# Fitting an antibody to the helical repeats of COP9 signalosome subunit 3

This site mixes acidic loop residues, hydrophobic helix faces and basic side chains. A binder must cover the greasy parts while finding partners for the polar groups it takes away from water. The target is a protein containing the N-terminal helical repeats of COP9 signalosome subunit 3, and the binder is an antibody Fv.

Target: MFAVISVCKRLKDQVMQLQLPIQGVAPLRTAVRKLQSSSEHLTSLHSDFLLLCLLSKCYKTGLSILEEDIYEVDQPKELFLYCYYGGMINIGLKRFRKALEFLHNVVTAPMTNLNAIAIEAYKKYILVSLIHNGQRIF

Starting design: VH: QVQLVQSGSELKKPGASVRISCKASGYSSRVYYMNWVRQAPGQGLEWMGWIFPFFGNPTYAQAFTGRFVFSLDTSVNTAYLQINSLEAGDTAVYYCARTTFSSQSTFRYWGQGTLVTVSS VL: QSALTQPPSASGSPGQSVTISCTGTSSDVGFGFYASWYQQHPGSAPKLIIYEDKKRYSGVPDRFSGSKSGNTASLTVSGLQAEDEADYYCSSLAIDLSLVFGGGTKLTVL

Folding the sequences together gives this model.
Amino acid sequence: MFAVISVCKRLKDQVMQLQLPIQGVAPLRTAVRKLQSSSEHLTSLHSDFLLLCLLSKCYKTGLSILEEDIYEVDQPKELFLYCYYGGMINIGLKRFRKALEFLHNVVTAPMTNLNAIAIEAYKKYILVSLIHNGQRIF
Amino acid sequence: QVQLVQSGSELKKPGASVRISCKASGYSSRVYYMNWVRQAPGQGLEWMGWIFPFFGNPTYAQAFTGRFVFSLDTSVNTAYLQINSLEAGDTAVYYCARTTFSSQSTFRYWGQGTLVTVSS
Amino acid sequence: QSALTQPPSASGSPGQSVTISCTGTSSDVGFGFYASWYQQHPGSAPKLIIYEDKKRYSGVPDRFSGSKSGNTASLTVSGLQAEDEADYYCSSLAIDLSLVFGGGTKLTVL
Repeated sequence: MFAVISVCKRLKDQVMQLQLPIQGVAPLRTAVRKLQSSSEHLTSLHSDFLLLCLLSKCYKTGLSILEEDIYEVDQPKELFLYCYYGGMINIGLKRFRKALEFLHNVVTAPMTNLNAIAIEAYKKYILVSLIHNGQRIF
Repeated sequence: QVQLVQSGSELKKPGASVRISCKASGYSSRVYYMNWVRQAPGQGLEWMGWIFPFFGNPTYAQAFTGRFVFSLDTSVNTAYLQINSLEAGDTAVYYCARTTFSSQSTFRYWGQGTLVTVSS
Repeated sequence: QSALTQPPSASGSPGQSVTISCTGTSSDVGFGFYASWYQQHPGSAPKLIIYEDKKRYSGVPDRFSGSKSGNTASLTVSGLQAEDEADYYCSSLAIDLSLVFGGGTKLTVL
């Protein structure tokens, strides 16, 4: 377990350093699915996988993990990043209603040590709200 | 299946406090929102706010900032609503209701309700 | 004073159809967010019947249907039966992150 996590984090760092995040998407998706105790378990690799999906614009690949309910999370930071990257992926798919739901989870959480993430999530939440409302007939 | 069991009815005098419990069974997960909903006699449903057991921080609807306190005891999967300085207008049935992390506006599970009567 | 407006009552005879509306009173409610519907019999807690505008909750008969257009959600009960006599509430997430219930509709089966 530790060896798989360590290898996957090194792979993620390497593909980002080479500016080829797409090459990390498939291996990390496989690792996430093998490390999950269930489809509702948020592993320590979920945020890394979603980040690579976002940077590679592989939004649909990331979406399949984002459609699961979450019942088990080890660290609060993992849930924050999952929601933040999930919101951004949904923005990329122009699914603004879902993006608002993901970002809402970030802006309502009392995370003092993650204030920068919460601030960015709030800014994006406001922008997405304006975009979504501007798409209506009004 | 999740079941929410609330504490029994309460009869209180103005100025007193009351504490309503809502115990969840079936899961020990903390990744959901526990909501409180008020229904005054003959009236509609009114959202009071929620608490997120994973972080433990409450969010109150505007009308409920002050005398209403949400709290948790995660060791026994129980949420609490405390109402301080009770007024006659607090007479109502109070529900706990659970929404999921992925669907915050969908109240899938409801407690049976707790009637609080405030009279002198 | 709810941000979601429902008619206070509705009625129909057994076998008929009734539609209950739920309209946002401002652009901040009902737009861009899912609506859900709840049934409440006297003395009982509310029960979820429709979520995500039109999805029926598990165990809910298919004579209950939901739809949404603009800032108005609608619940339709077809083939009315006596046990459908209850209060019905809509709910949605407002843009300011608060949850809102409609004022409720008392459905009477004549």

All structures and outcomes here are computed predictions, untested by experiment. H: and L: mark the antibody's heavy and light chains, each numbered sequentially, and unprefixed residues belong to the target. Each step mutates the working design, the best so far.

## Step 1: H:N57E + L:D53A + L:I95V

H:Asn57 rests against Pro110, L:Asp53 forms a salt bridge with Arg97, and L:Ile95 touches Ser129 while its backbone hydrogen-bonds to Tyr125. Of the two designs, the working design is by far the better predicted binder.

The variant cannot be placed reliably on the target. Losing the salt bridge may hurt, but the three effects cannot be separated.

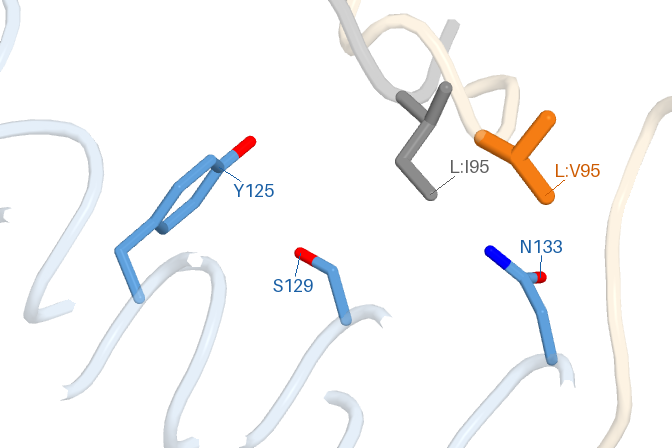
L:I95V is shown with Tyr125, Ser129 and Asn133, with the old side chain gray, the new one orange and target residues blue. Here and below, any dashes link polar atoms that lie close in one sampled model; the text counts only contacts that most of the models share.

## Step 2: H:S102N + H:Q104R + L:F31R

In CDR-H3, H:Ser102 hydrogen-bonds to Asp69, and H:Gln104 to His104, Asn105 and the Glu101 backbone. L:Phe31 lies against Arg136. With these mutations, the target is predicted to find the antibody a tighter partner.

H:Asn102 hydrogen-bonds to Tyr82 and the backbones of Leu66 and Ile70, while its own backbone binds Lys98. H:Arg104 keeps glutamine's partners. L:Arg31 makes a backbone bond to Arg97 but brings like charge near Arg136. Asparagine's amide, both donor and acceptor, plausibly helps by widening the network. All three are carried forward.

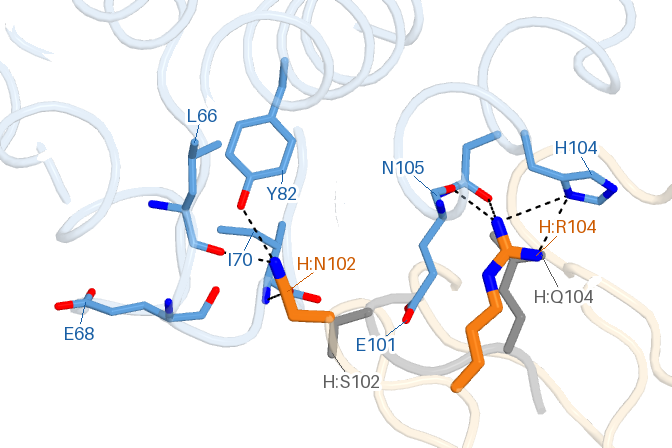
H:S102N and H:Q104R are shown with Leu66, Ile70, Tyr82, Glu101, His104 and Asn105.

## Step 3: H:Y27L + H:V31L + H:F55I

H:Tyr27 touches Tyr71, H:Val31 meets Ile70, Tyr71, Val73 and Leu79, and H:Phe55 covers Ala109 through Met111. By the model's reckoning, the variant binds about as well as the working design, which stays.

H:Leu27 loses steady contact, H:Leu31 trades Leu79 for Glu72, and H:Ile55 only grazes the target. New CDR-H3 contacts may offset these losses.

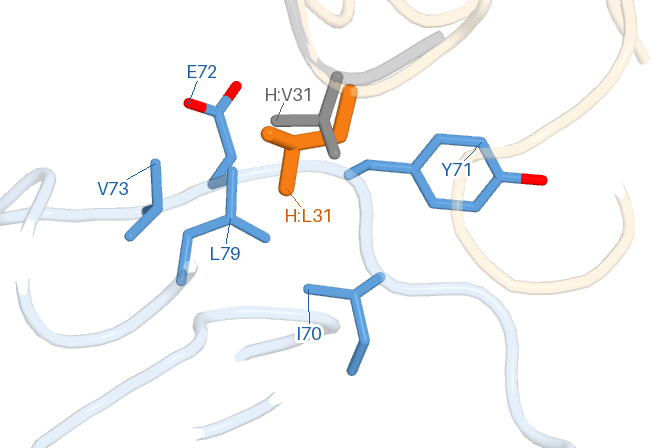
H:V31L is shown with Ile70, Tyr71, Glu72, Val73 and Leu79.

## Step 4: H:F54M + H:F101R + L:F33Y

H:Phe54 covers Val73, Pro76 and Leu79, H:Phe101 sits among Leu79, Tyr82, Cys83 and Asn105, and L:Phe33 touches Arg97 and Glu101. The variant shows greatly reduced predicted binding and is dropped.

No trustworthy arrangement emerges. Arginine's charge in the largely hydrophobic pocket around H:101 is a reasonable suspect, though either companion could contribute.

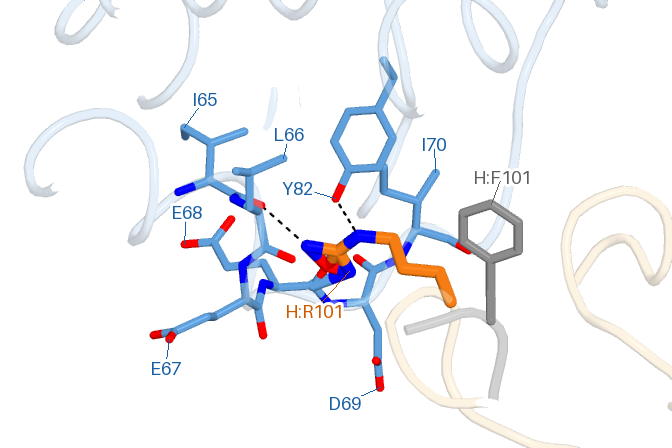
H:F101R is shown with Leu66, Glu68, Asp69, Ile70 and Tyr82.

## Step 5: H:S28T + H:F101L + L:L97M

H:Ser28 brushes Glu72, H:Phe101 occupies the pocket beside Leu79, and L:Leu97 contacts Glu101, His104 and Tyr125. Modelling suggests better binding with these mutations.

H:Thr28 remains peripheral. H:Leu101 gives up Tyr82 and Cys83 but keeps Leu79 and makes a backbone hydrogen bond to Asn105. L:Met97 exchanges Tyr125 for Leu100, and H:Phe55 now reaches Phe80 and Asn113. A smaller hydrophobe at H:101 may let the loops settle more comfortably. All three join the working design.

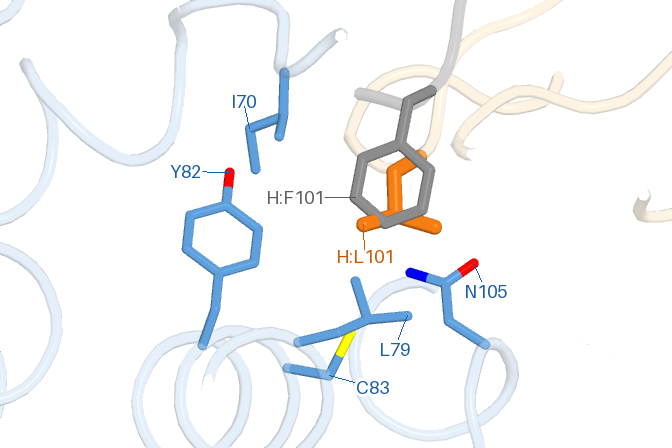
H:F101L is shown with Ile70, Leu79, Tyr82, Cys83 and Asn105.

## Step 6: H:N57T + L:G32I + L:Y34P

H:Asn57 touches Pro110. In CDR-L1, L:Gly32 skims Arg97 and L:Tyr34 lies against it. Between variant and working design, the prediction strongly favors the working design.

H:Thr57 keeps Pro110 and L:Ile32 gains Arg97, His132 and Asn133, but L:Pro34 scarcely reaches Arg97. The H:Leu101 bond to Asn105 also disappears. Replacing glycine and introducing proline both restrict the backbone, which may strain CDR-L1.

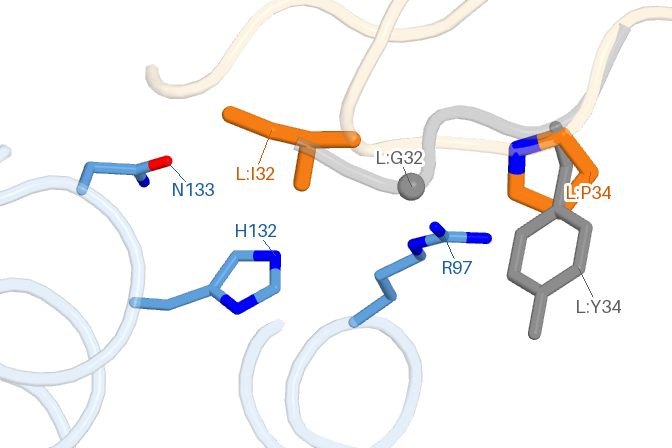
L:G32I and L:Y34P are shown with Arg97, His132 and Asn133, with the old binder overlaid on the new pose.

## Step 7: H:V31G + H:F52Y + L:L93Y

H:Val31 contacts Ile70 and Val73, and H:Phe52 grazes Leu79 and Asn105. L:Leu93 touches Glu101 and bonds to Arg97 through its backbone. Engineered this way, the antibody is expected to be a much looser partner and is set aside.

H:Tyr52 meets Leu79 and L:Tyr93 hydrogen-bonds to Glu101, but H:Gly31 makes only faint contact. Removing valine probably uncovers hydrophobic surface, and the tyrosines may displace neighbors: H:Arg104 loses its bond to the Glu101 backbone.

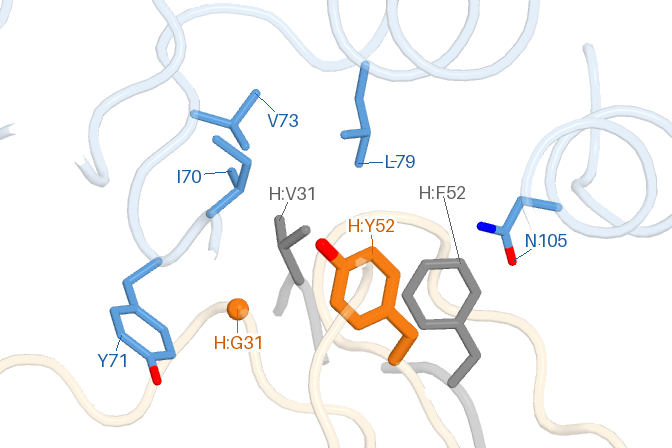
H:V31G and H:F52Y are shown with Ile70, Tyr71, Val73, Leu79 and Asn105.

## Step 8: H:S29P + H:T100I + L:G32Y

H:Ser29 hydrogen-bonds to the Tyr71 backbone, H:Thr100 touches Asp69, and L:Gly32 skims Arg97. The model rates the variant a weaker binder, so the working design stands.

H:Pro29 still touches Tyr71 but loses the hydrogen bond. H:Ile100 meets Asp69 and Tyr71, and L:Tyr32 meets His132. The added surface may not repay the lost bond or the cost of putting a hydrocarbon against a carboxylate.

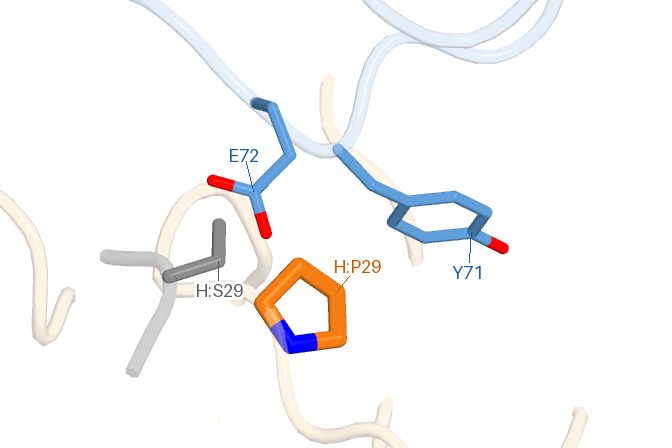
H:S29P is shown with Tyr71 and Glu72.

## Step 9: H:L101Q + H:S103D + L:E52N

H:Leu101 contacts Leu79 and Asn105, H:Ser103 brushes Lys98 and Glu101, and L:Glu52 forms a salt bridge with Lys98. Predicted binding falls, and the variant is discarded.

H:Gln101 hydrogen-bonds to Asn105 but leaves Leu79, H:Asp103 approaches the like-charged Asp69, and L:Asn52 loses Lys98. Each is a credible cost.

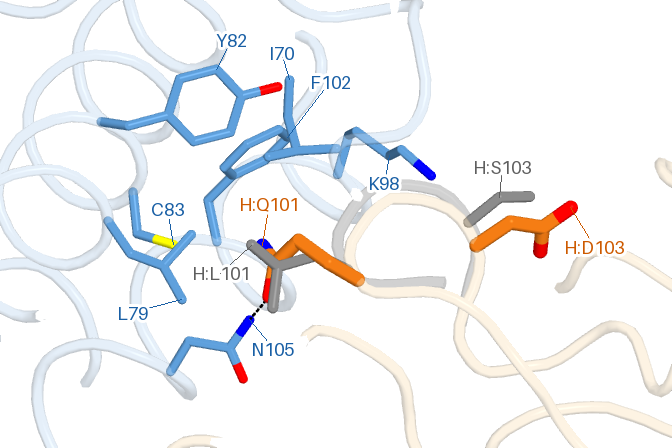
H:L101Q and H:S103D are shown with Leu79, Tyr82, Lys98 and Asn105.

## Step 10: H:F52Q + L:S27W + L:M97N

H:Phe52 grazes Leu79 and Asn105, L:Ser27 has no lasting contact, and L:Met97 lies across Leu100, Glu101 and His104. The calculation points to far poorer binding, leaving the working design in place.

The antibody shifts on the target. H:Gln52 brushes Pro110, L:Trp27 finds Gln135, and L:Asn97 hydrogen-bonds to His104 but abandons Leu100. H:Tyr33 loses its bond to Asn105. Making two hydrophobic positions polar may remove support for the earlier orientation.

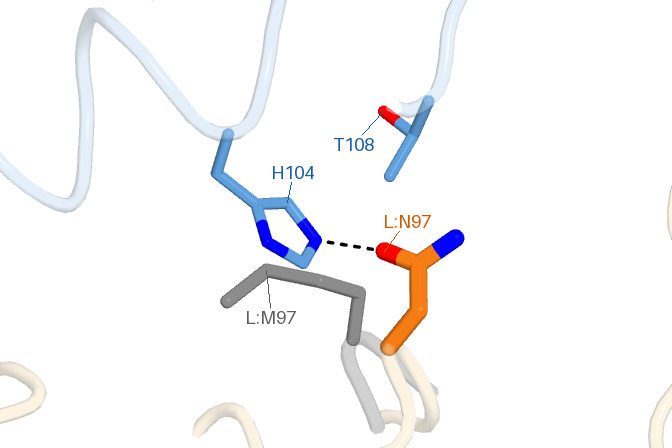
L:M97N is shown with His104 and Thr108, with the old binder overlaid on the new pose.

## Step 11: H:F55I + L:F33L + L:Y34R

H:Phe55 spans Phe80, Ala109, Pro110 and Asn113. L:Phe33 touches Arg97 lightly and L:Tyr34 more fully. Of the two designs, the better predicted binder is the working design.

H:Ile55 keeps only Ala109 and Pro110, and L:Leu33 changes little. L:Arg34 places positive charge against Arg97, and the L:Glu52 salt bridge disappears. Since H:F55I was tolerated in step 3, repulsion is the likelier explanation, although H:Phe55 now has more to lose.

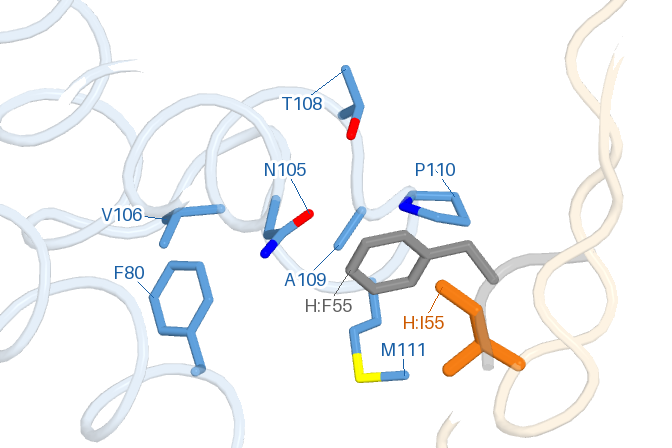
H:F55I is shown with Phe80, Ala109, Pro110 and Met111.

## Step 12: H:N57T + H:S103K

H:Asn57 touches Pro110, while H:Ser103 sits loosely by Lys98 and Glu101. With this pair, the target is expected to find the antibody a looser partner, so neither is kept.

H:Thr57 retains Pro110, and H:Lys103 gains a salt bridge with Asp69 and a bond to the Glu67 backbone. The contacts do not readily explain the decline, though H:Leu101 loses its bond to Asn105, as in step 6, which also included H:N57T.

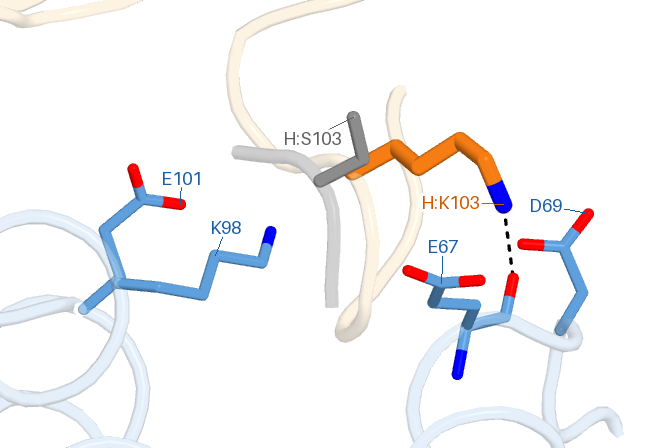
H:S103K is shown with Glu67, Asp69, Lys98 and Glu101.

## Step 13: H:T100S + H:L101V

H:Thr100 rests against Asp69, and H:Leu101 touches Leu79 while its backbone bonds to Asn105. By the model's reckoning, the variant is the stronger binder.

H:Ser100 hydrogen-bonds to Asp69 and touches Tyr71. H:Val101 keeps the Asn105 bond and releases Leu79, which H:Val31 now covers. Trimming both side chains may let CDR-H3 sit more snugly. Both are carried forward.

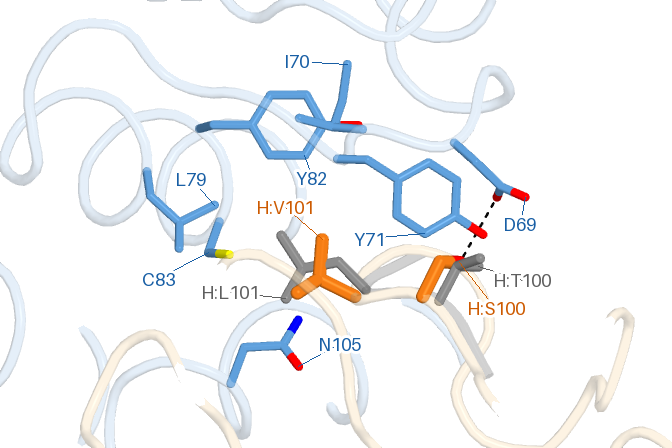
H:T100S and H:L101V are shown with Asp69, Tyr71, Leu79 and Asn105.

## Step 14: H:S29F + H:Y33F

H:Ser29 hydrogen-bonds to the Tyr71 backbone, and H:Tyr33 to Asn105. The variant shows reduced binding in the model and is not adopted.

H:Phe29 makes no steady contact, and H:Phe33 touches Asn105 without bonding. Losing both hydroxyls probably outweighs a new salt bridge between H:Arg30 and Glu72.

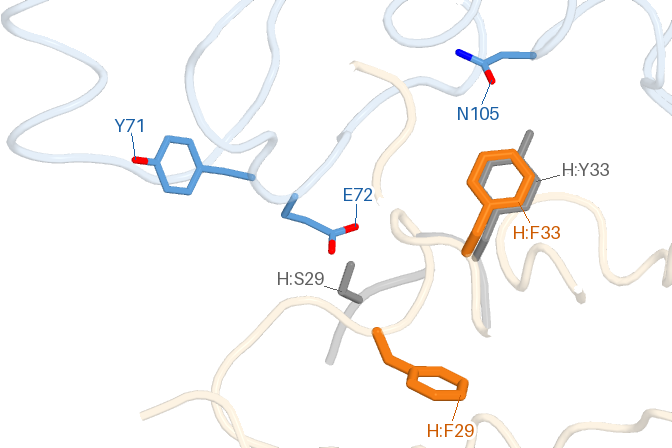
H:S29F and H:Y33F are shown with Tyr71, Glu72 and Asn105.

## The final design

The best design comes from step 13 and carries H:S28T + H:T100S + H:F101V + H:S102N + H:Q104R + L:F31R + L:L97M. Its interface is confidently modelled, and its predicted binding is far better than the starting design's.

Final design: VH: QVQLVQSGSELKKPGASVRISCKASGYTSRVYYMNWVRQAPGQGLEWMGWIFPFFGNPTYAQAFTGRFVFSLDTSVNTAYLQINSLEAGDTAVYYCARTSVNSRSTFRYWGQGTLVTVSS VL: QSALTQPPSASGSPGQSVTISCTGTSSDVGRGFYASWYQQHPGSAPKLIIYEDKKRYSGVPDRFSGSKSGNTASLTVSGLQAEDEADYYCSSLAIDMSLVFGGGTKLTVL

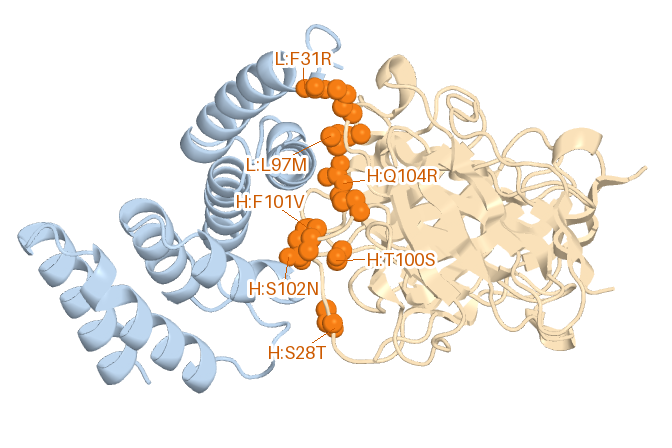
The whole final complex is shown with the target pale blue, the binder pale orange and side chains that differ from the start as orange spheres.

## What this target wants

Because mutations came in groups, each position's role is an inference. The predictions favor a compact, hydrogen-bonding CDR-H3: serine at H:100 for Asp69, a small hydrophobe at H:101, asparagine at H:102 for the backbone around Leu66, and a long donor at H:104 for His104 and Asn105. They also favor hydroxyls at H:29 and H:33, facing the Tyr71 backbone and Asn105.

Hydrophobic side chains at H:31, H:54 and H:55 cover the surface from Val73 through Phe80 to Pro110, and one at L:97 covers Leu100. Near Arg97 and Lys98, the favored designs keep L:Gly32, L:Tyr34 and acids at L:52 and L:53.

The predictions discourage polar side chains at H:101 or L:97, either charge at H:103, and proline or arginine at L:34. An extra contact is no guarantee of better predicted binding, especially when it displaces an existing one.